The surface covered by this binder was a polar patch on a tautomerase cis-CaaD-like domain-containing protein from Panagrolaimus sp. ES5, where the charged end of a helix ran through a short loop into a strand, with other loops alongside. The binder was a nanobody, and both chains are numbered sequentially rather than by an antibody scheme. All structures and effects described here were predicted by models, and none was tested by experiment.

Target sequence: MPFHRFYHSPGQFSKEDKQKLSEAITQLYIEAANLPAFYVVVQFIPIEENNFMVGSKSTNNFVRISIQHIARGFESYEQSKGFFKKYESILEPFIKDRGLDWEVEIEQIDRNLCHENGLSLPPSGSDAEKEWVRLNKAVPY

Starting nanobody: DVQLQESGGGLVQAGGSLRLSCAASGSVDSFDLMGWWRQAPGKEREFVARIKNDGSTLLADSVKGRFTISIDSAENTLALQMNRLKPEDTAVYYCFAKSVELYWGQGTQVTVSS

The predicted pose of the binder on its target:
């Protein structure tokens, strides 16, 4: 389950920006891994300037992005570079092009420690996963 | 150290036009991008527009078709042409310029009366 948290200054992203970012991020995982769309969760967390410190200084010009990936994620160092390139090109019109600095980090978790509506995740590429893709929801298998 | 100064703000009737300028103490061509943010009283700041050093532009959806951003190399200024102004456009408009460092202007007030 890709989980993307954007820690940002209030007003940094409009309602439309959030929708466009969420759609682009979801499409990234559909194209890369054919995941069910509902696996992709994107949250935007506004942080007031006096609560957001970078290098001990308050800022309203920095976006901190935490990504949580389920299971293995990347098989090679080159694959992870490819992900960052694609991901940061999605960010570009919303962050870099607006004069903002950012940091992206990825944390991996064990897929055996993730449930959807009380169900264990189906194996990648299994018939059950294909059914979850088609239905866009978790169903018993 | 770069200094940015906005000008051209003021009071205008709804449907009217204003042109904002941002003068830089260094060459406008030395930045990777320049642009505008705005903030209304009691509101969060909002991205308006930016222009890159290759001339490409990006405008917020709320101002597309009404605002135009440009660089005037002869005057060494960034400009924001604002047409068909609405009361919702009332704000302090801040110029920014970015290369390695991010620089801000002091802001200019735009007030759109109905």
């Amino acid at each position: 389950m890709p989980f993307h948290r954007f820690y940002h200054s209030p007003g940094q992203f409009s309602k439309e920006d959030k929708q466009k970012l969420s759609e682009a991020i979801t499409q990234l995982y559909i194209e890369a891994a054919n995941l069910p769309a509902f696996y992709v969760v994107v949250q935007f967390i506004p942080i007031e300037e006096n609560n957001f410190m970078v290098g001990s200084k308050s800022t309203n010009n920095f976006v901190r992005i935490s990504i949580q990936h389920i299971a293995r994620g990347f098989e090679s160092y080159e694959q992870s570079k490819g992900f960052f390139k694609k991901y940061e090109s999605i960010l570009e019109p919303f962050i870099k092009d607006r004069g903002l600095d950012w940091e992206v980090e990825i944390e991996q978790i064990d897929r055996n420690l993730c449930h959807e509506n009380g169900l264990s995740l189906p194996p990648s590429g299994s018939d059950a996963e294909k059914e979850w893709v088609r239905l866009n929801k978790a169903v018993p298998y | 150290d770069v200094q940015l100064q906005e000008s051209g703000g003021g009071l205008v009737q709804a449907g009217g036009s204003l042109r904002l300028s941002c003068a830089a103490s260094g060459s406008v061509d030395s930045f990777d991008l320049m642009g505008w943010w705005r903030q209304a009283p009691g509101k969060e700041r909002e991205f308006v527009a930016r222009i890159k050093n290759d001339g490409s532009t990006l405008l917020a959806d709320s101002v597309k078709g009404r605002f135009t951003i440009s660089i005037d190399s002869a005057e060494n200024t960034l400009a924001l042409q604002m047409n068909r102004l609405k009361p919702e456009d009332t704000a302090v408009y801040y110029c920014f310029a970015k290369s390695v460092e991010l620089y801000w202007g002091q802001g200019t007030q735009v007030t759109v009366s109905s």

At the start, the nanobody's CDR1 and CDR2 faced the target helix carrying E92 and D97, while CDR3 reached target R98, G99, D101 and N61. The framework took part too: binder W37 and F47 lay against target R98, binder E44 against target P10 and G11, and binder R45 against target N60 and N61. Each step was compared with the reference, the best design up to that point, which was initially this one.

Step 1 changed L to F at position 102, in CDR3, and predicted affinity fell sharply. The leucine had rested against target N61, whereas the variant could not be placed on the target with confidence. A rigid aromatic ring may have been a poor match for this polar loop.

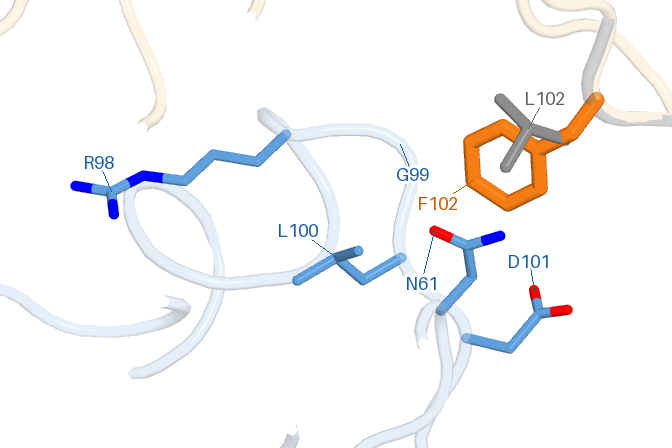
L to F at binder position 102 near target N61, G99 and D101, with the old side chain gray, the new one orange and target residues blue. Each close-up shows one of several predicted models, with close polar atoms joined by dashes; the description keeps to bonds found in a majority of the models.

Step 2, L to A at position 102, gave a large predicted loss. Again no reliable complex emerged. Alanine was probably too short to keep leucine's contact with target N61, and in the starting design nothing appeared to make up for it.

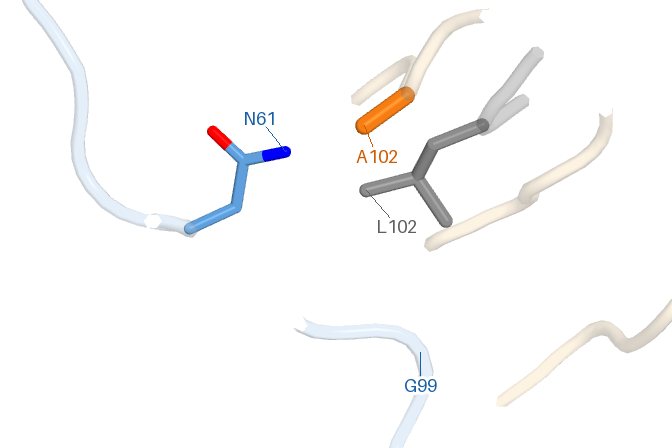
L to A at binder position 102, with target N61 and G99.

With F to E at position 96 in step 3, predicted affinity decreased greatly. This CDR3 phenylalanine had lain against target R98, and the glutamate variant had no dependable binding mode. Glutamate can pair with arginine, but here it removed a broad nonpolar face and put negative charge near target D97, either of which could have been costly.

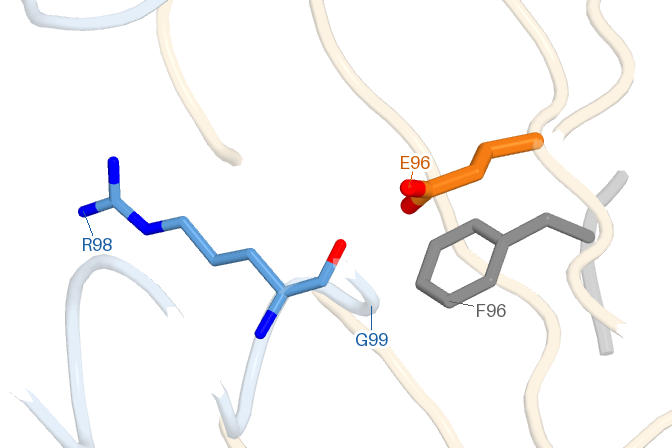
F to E at binder position 96, with target R98 and G99.

Step 4 combined L to Y at position 33, F to W at position 96 and K to T at position 98, for a large predicted loss. The original residues had touched target D97, R98 and G99, respectively, and the lysine had also formed a salt bridge with target D101. Two side chains grew while that charge pair became impossible, but the variant's placement was too uncertain to show which mattered.

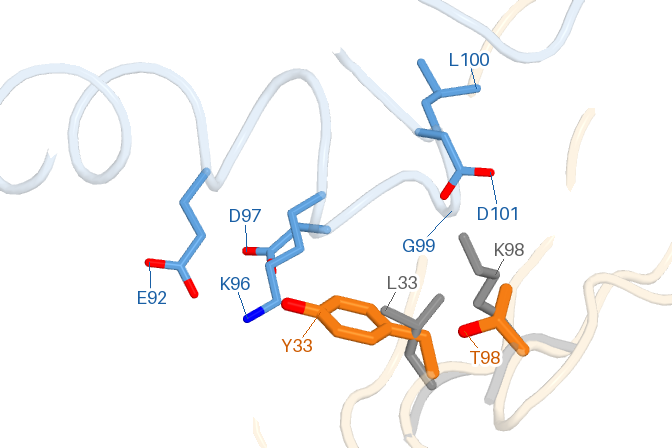
L to Y at binder position 33 and K to T at position 98, with target K96, D97, G99 and D101.

In step 5, L to M at position 33, R to Y at position 50 and L to P at position 58 made predicted affinity fall steeply. Binder L33 and R50 had both contacted target D97, the arginine through a salt bridge, and binder L58 had touched target P93. No trustworthy complex was found. Tyrosine could not supply the positive charge, and proline may have strained the CDR2 backbone.

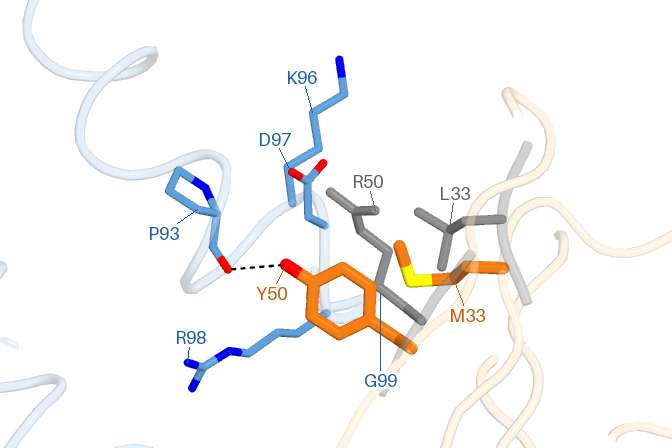
L to M at binder position 33 and R to Y at position 50, with target P93, D97 and R98.

Step 6 made L to F at position 33, K to R at position 52 and L to F at position 58; the predicted loss was large. Binder K52 had formed salt bridges with target E92 and D97, while the leucines met target D97 and P93. The variant did not settle convincingly on the target. Since charge was conserved, added bulk or altered geometry along the helix was a plausible cause.

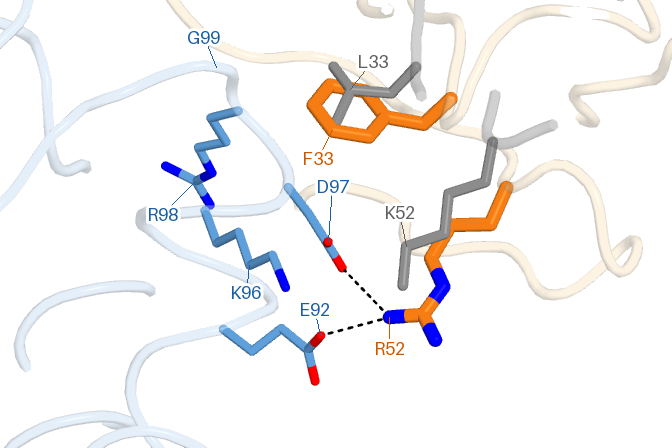
K to R at binder position 52 and L to F at position 33, with target E92, K96 and D97.

Predicted affinity also decreased strongly in step 7, with L to K at position 33, R to Y at position 50 and L to F at position 58. These positions had covered target D97 and P93. Lysine might in principle have replaced arginine's salt bridge, but the model offered no reliable arrangement in which it did.

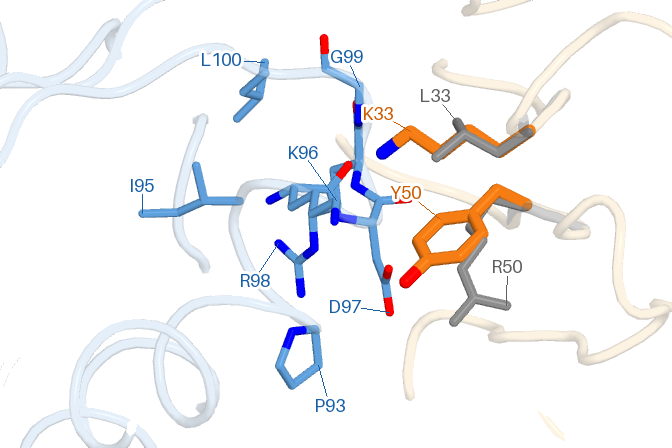
R to Y at binder position 50 and L to K at position 33, with target P93, K96 and D97.

Step 8 brought L to Q at position 33, R to E at position 50 and F to M at position 96, and a large predicted loss followed. The replaced residues had held target D97 and R98; their successors could not be located confidently. Reversing the charge opposite D97 would be expected to cause repulsion, although the other two substitutions could also have contributed.

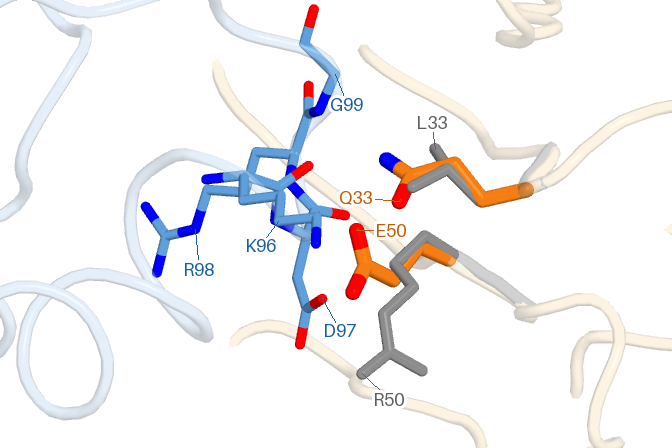
L to Q at binder position 33 and R to E at position 50, with target K96, D97 and R98.

Step 9 combined L to V at position 33, V to L at position 100 and L to A at position 102, and predicted affinity rose sharply. The smaller valine kept the contact with target D97. Binder position 100, previously without a steady partner, now grazed target D101, and binder A102 lightly touched target G99 and D101 in place of N61.

Other contacts shifted as well. Binder D32 gained packing and a salt bridge with target K96, and binder K52 now lay against target D97. Binder L58 left target P93, and binder D61 lost a salt bridge with target K20. Smaller side chains may have let the nanobody settle closer around the helix end, though no single substitution could be credited. Alanine at 102 had given a predicted loss alone, so its effect evidently depended on the accompanying changes. This design became the reference, with all three substitutions carried forward.

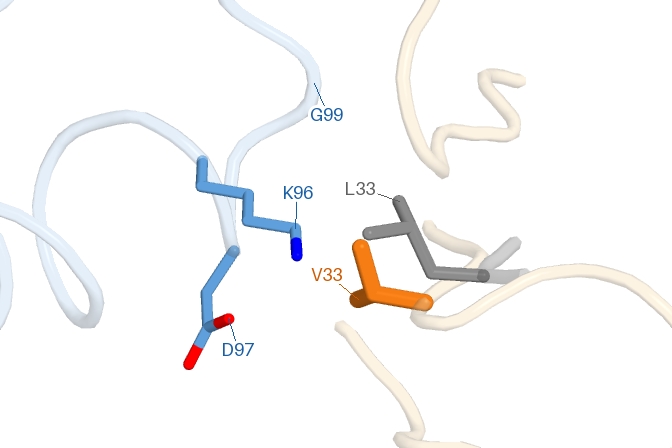
L to V at binder position 33, with target K96, D97 and G99.

In step 10, R to V at position 50, K to I at position 52 and A to G at position 102 produced a large predicted loss. The two basic residues had supplied salt bridges to target D97 and E92, which nonpolar side chains cannot make, and glycine removed the methyl group near target G99 and D101. With no credible complex to inspect, the unpartnered acids were a likely but unproven explanation.

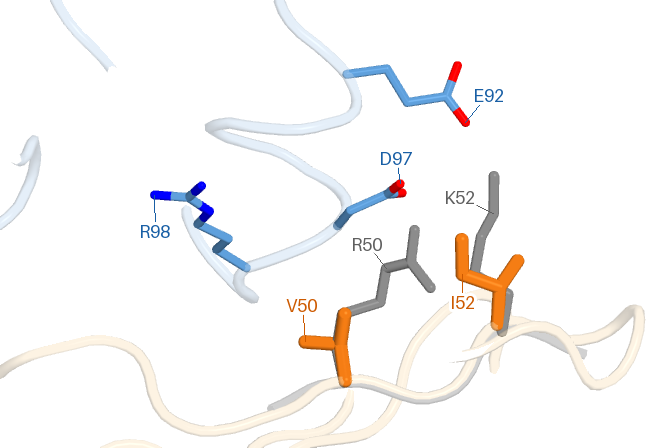
K to I at binder position 52 and R to V at position 50, with target E92, D97 and R98.

Step 11 changed F to M at position 96, K to V at position 98 and E to D at position 101, and predicted affinity fell far below the reference. There, binder F96 spanned target D97, R98 and G99, while binder K98 lay along target K96, G99, L100 and W102 and paired with D101. Binder E101 had no steady contact. The variant's position was unresolved, but trimming two well-connected side chains probably mattered more than shortening the acid.

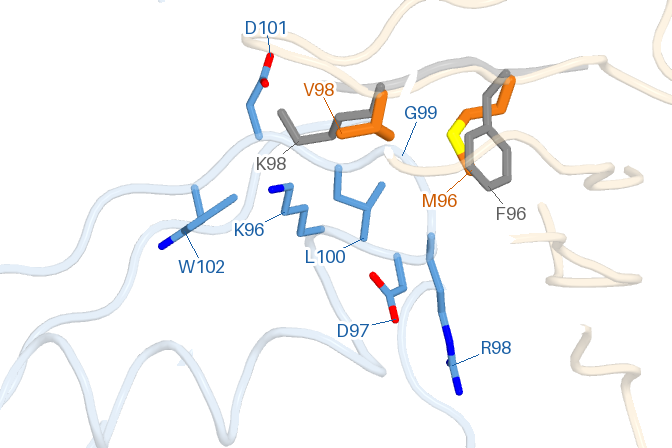
K to V at binder position 98 and F to M at position 96, with target R98, G99, D101 and W102.

A large predicted loss came with step 12: D to N at position 32, R to Y at position 50 and F to L at position 96. The substitutions neutralized the binder's partners for target K96 and D97 and removed the ring beside target R98. Any of these could have accounted for the lack of a well-defined complex.

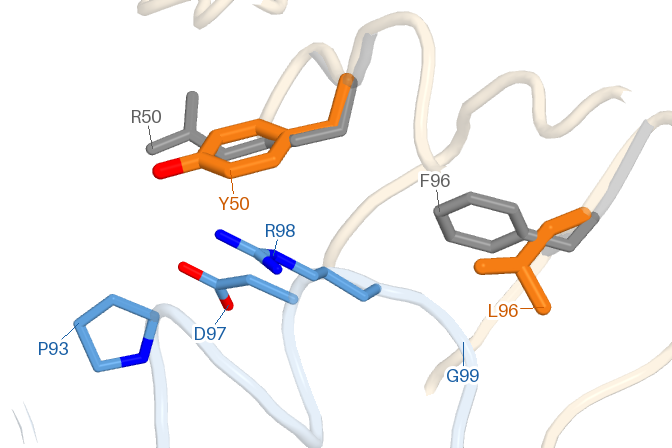
F to L at binder position 96 and R to Y at position 50, with target D97, R98 and G99.

Step 13 made only K to N at position 98, and predicted affinity decreased greatly. Lysine had provided both a charge for target D101 and a long chain lying across the adjoining loop. Asparagine is neutral and short, and the variant could not be positioned reliably. This step alone could not separate the need for charge from the need for reach.

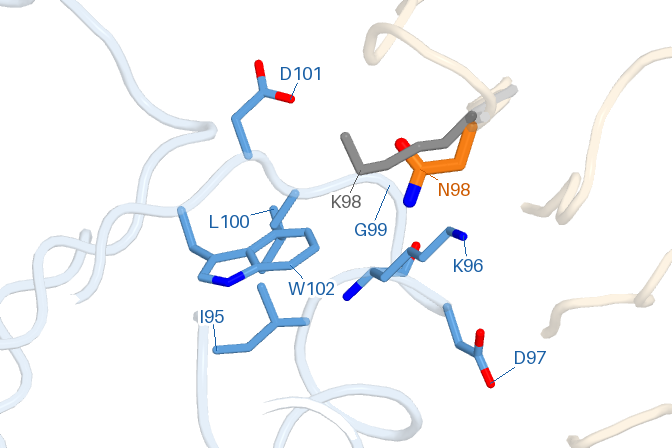
K to N at binder position 98, with target K96, G99, D101 and W102.

When step 14 changed A to N at position 102, predicted affinity fell, though not drastically. Like alanine, asparagine brushed target G99 and D101, and it added faint contacts with target N61 and L100. Binder R45 gained a hydrogen bond to target N60, but binder W104 lost its packing against target G99. Several glancing contacts apparently did not compensate for the one lost by the tryptophan.

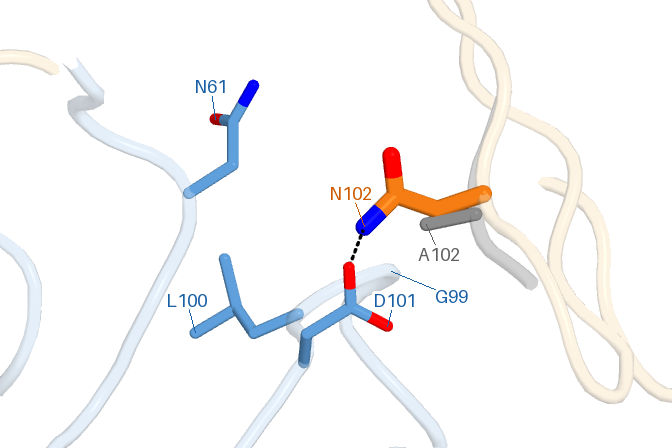
A to N at binder position 102, with target N61, G99, L100 and D101.

Step 15, K to W at position 98, gave a clear predicted gain. Tryptophan kept the packing against target K96, G99 and W102, and in place of the salt bridge it made hydrogen bonds to target D101 and the backbone of target L100. Binder A102 now packed against target G99 and L100, although binder E101 came close to the like charge of target D101.

Positive charge at position 98 was therefore dispensable. Taken with the asparagine result, this suggested that the site favored a side chain long enough to cover the loop while still making a polar contact. The tryptophan was carried forward in the new reference.

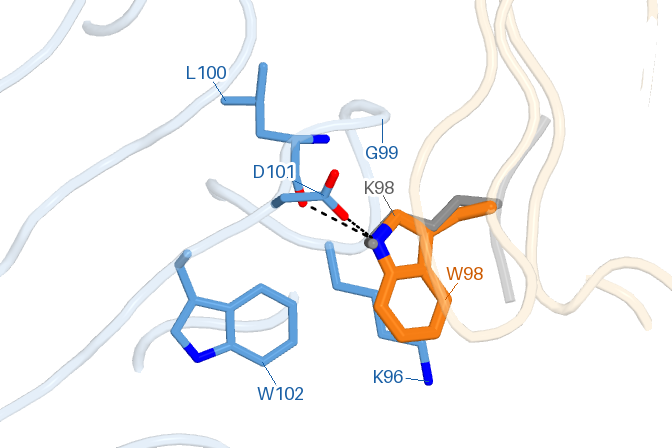
K to W at binder position 98, with target K96, G99, L100, D101 and W102.

Step 16 introduced K to M at position 52, F to D at position 96 and W to Q at position 98, and predicted affinity decreased steeply. It removed the lysine bridging target E92 and D97 together with both rings covering the stretch from target K96 to W102. No convincing binding mode remained, and the three effects could not be separated.

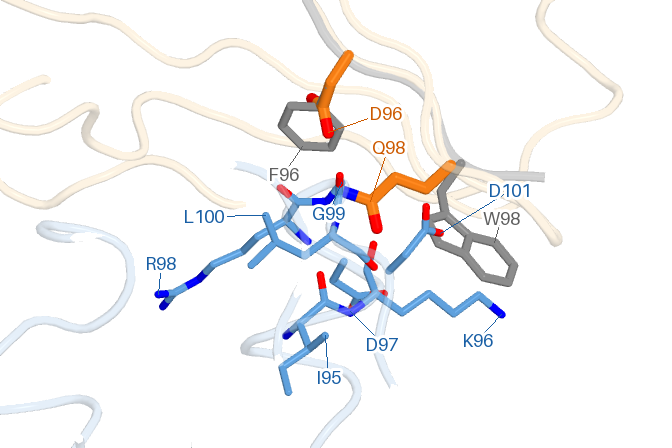
W to Q at binder position 98 and F to D at position 96, with target D97, R98, G99 and D101.

In step 17, R to L at position 50, E to T at position 101 and A to T at position 102 led to a large predicted loss. In the reference, binder R50 only grazed target D97 and binder E101 sat near a like charge, so their contacts did not explain the result. Binder A102, however, fitted against target G99 and L100 and made a backbone hydrogen bond to target D101. Branched threonine may have disturbed that fit, but the modelled complex was too uncertain to tell.

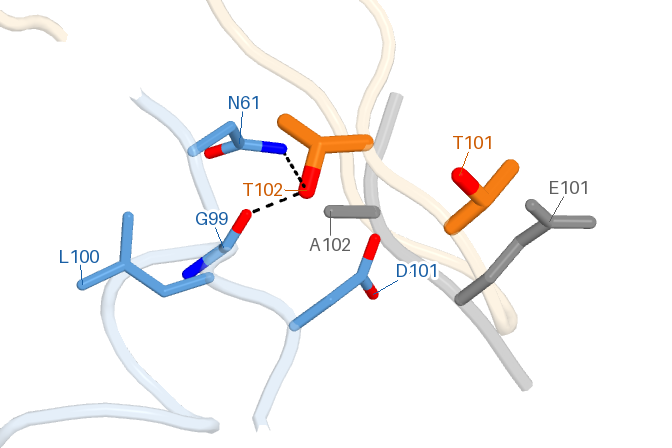
A to T at binder position 102 and E to T at position 101, with target N61, G99, L100 and D101.

The best design overall came from step 15 and carried V33, W98, L100 and A102 as its substitutions. Its predicted affinity was far above that of the start, although its modelled interface was only moderately confident.

Final nanobody: DVQLQESGGGLVQAGGSLRLSCAASGSVDSFDVMGWWRQAPGKEREFVARIKNDGSTLLADSVKGRFTISIDSAENTLALQMNRLKPEDTAVYYCFAWSLEAYWGQGTQVTVSS

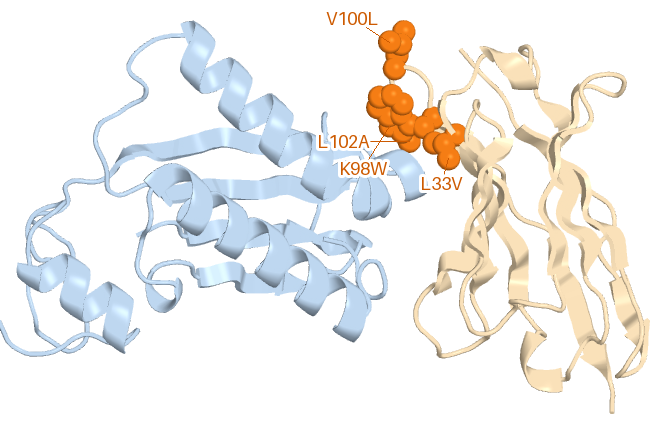
The whole final complex, with the target pale blue, the binder pale orange and the side chains that differ from the start as orange spheres.

The predictions favored a binder that covered the target from K96 to W102 with aromatic side chains and met the helix with complementary charges. The clearest evidence was for tryptophan at binder position 98, which combined reach with hydrogen bonding, and for phenylalanine rather than glutamate at 96, against target R98. Binder D32 paired with target K96 and binder K52 with target E92 and D97, though neither was varied alone. Binder R50 was also worth keeping, since every combination replacing it lost predicted affinity. Framework W37, E44, R45, F47 and W104 completed the interface but were never varied.

Small nonpolar residues, valine at 33 and alanine at 102, were favored as a set with leucine at 100. The predictions argued against a short polar residue at 98, an acid at 96, phenylalanine or asparagine at 102, and, more tentatively, bulky residues at 33 or the removal of positive charge opposite target E92 and D97.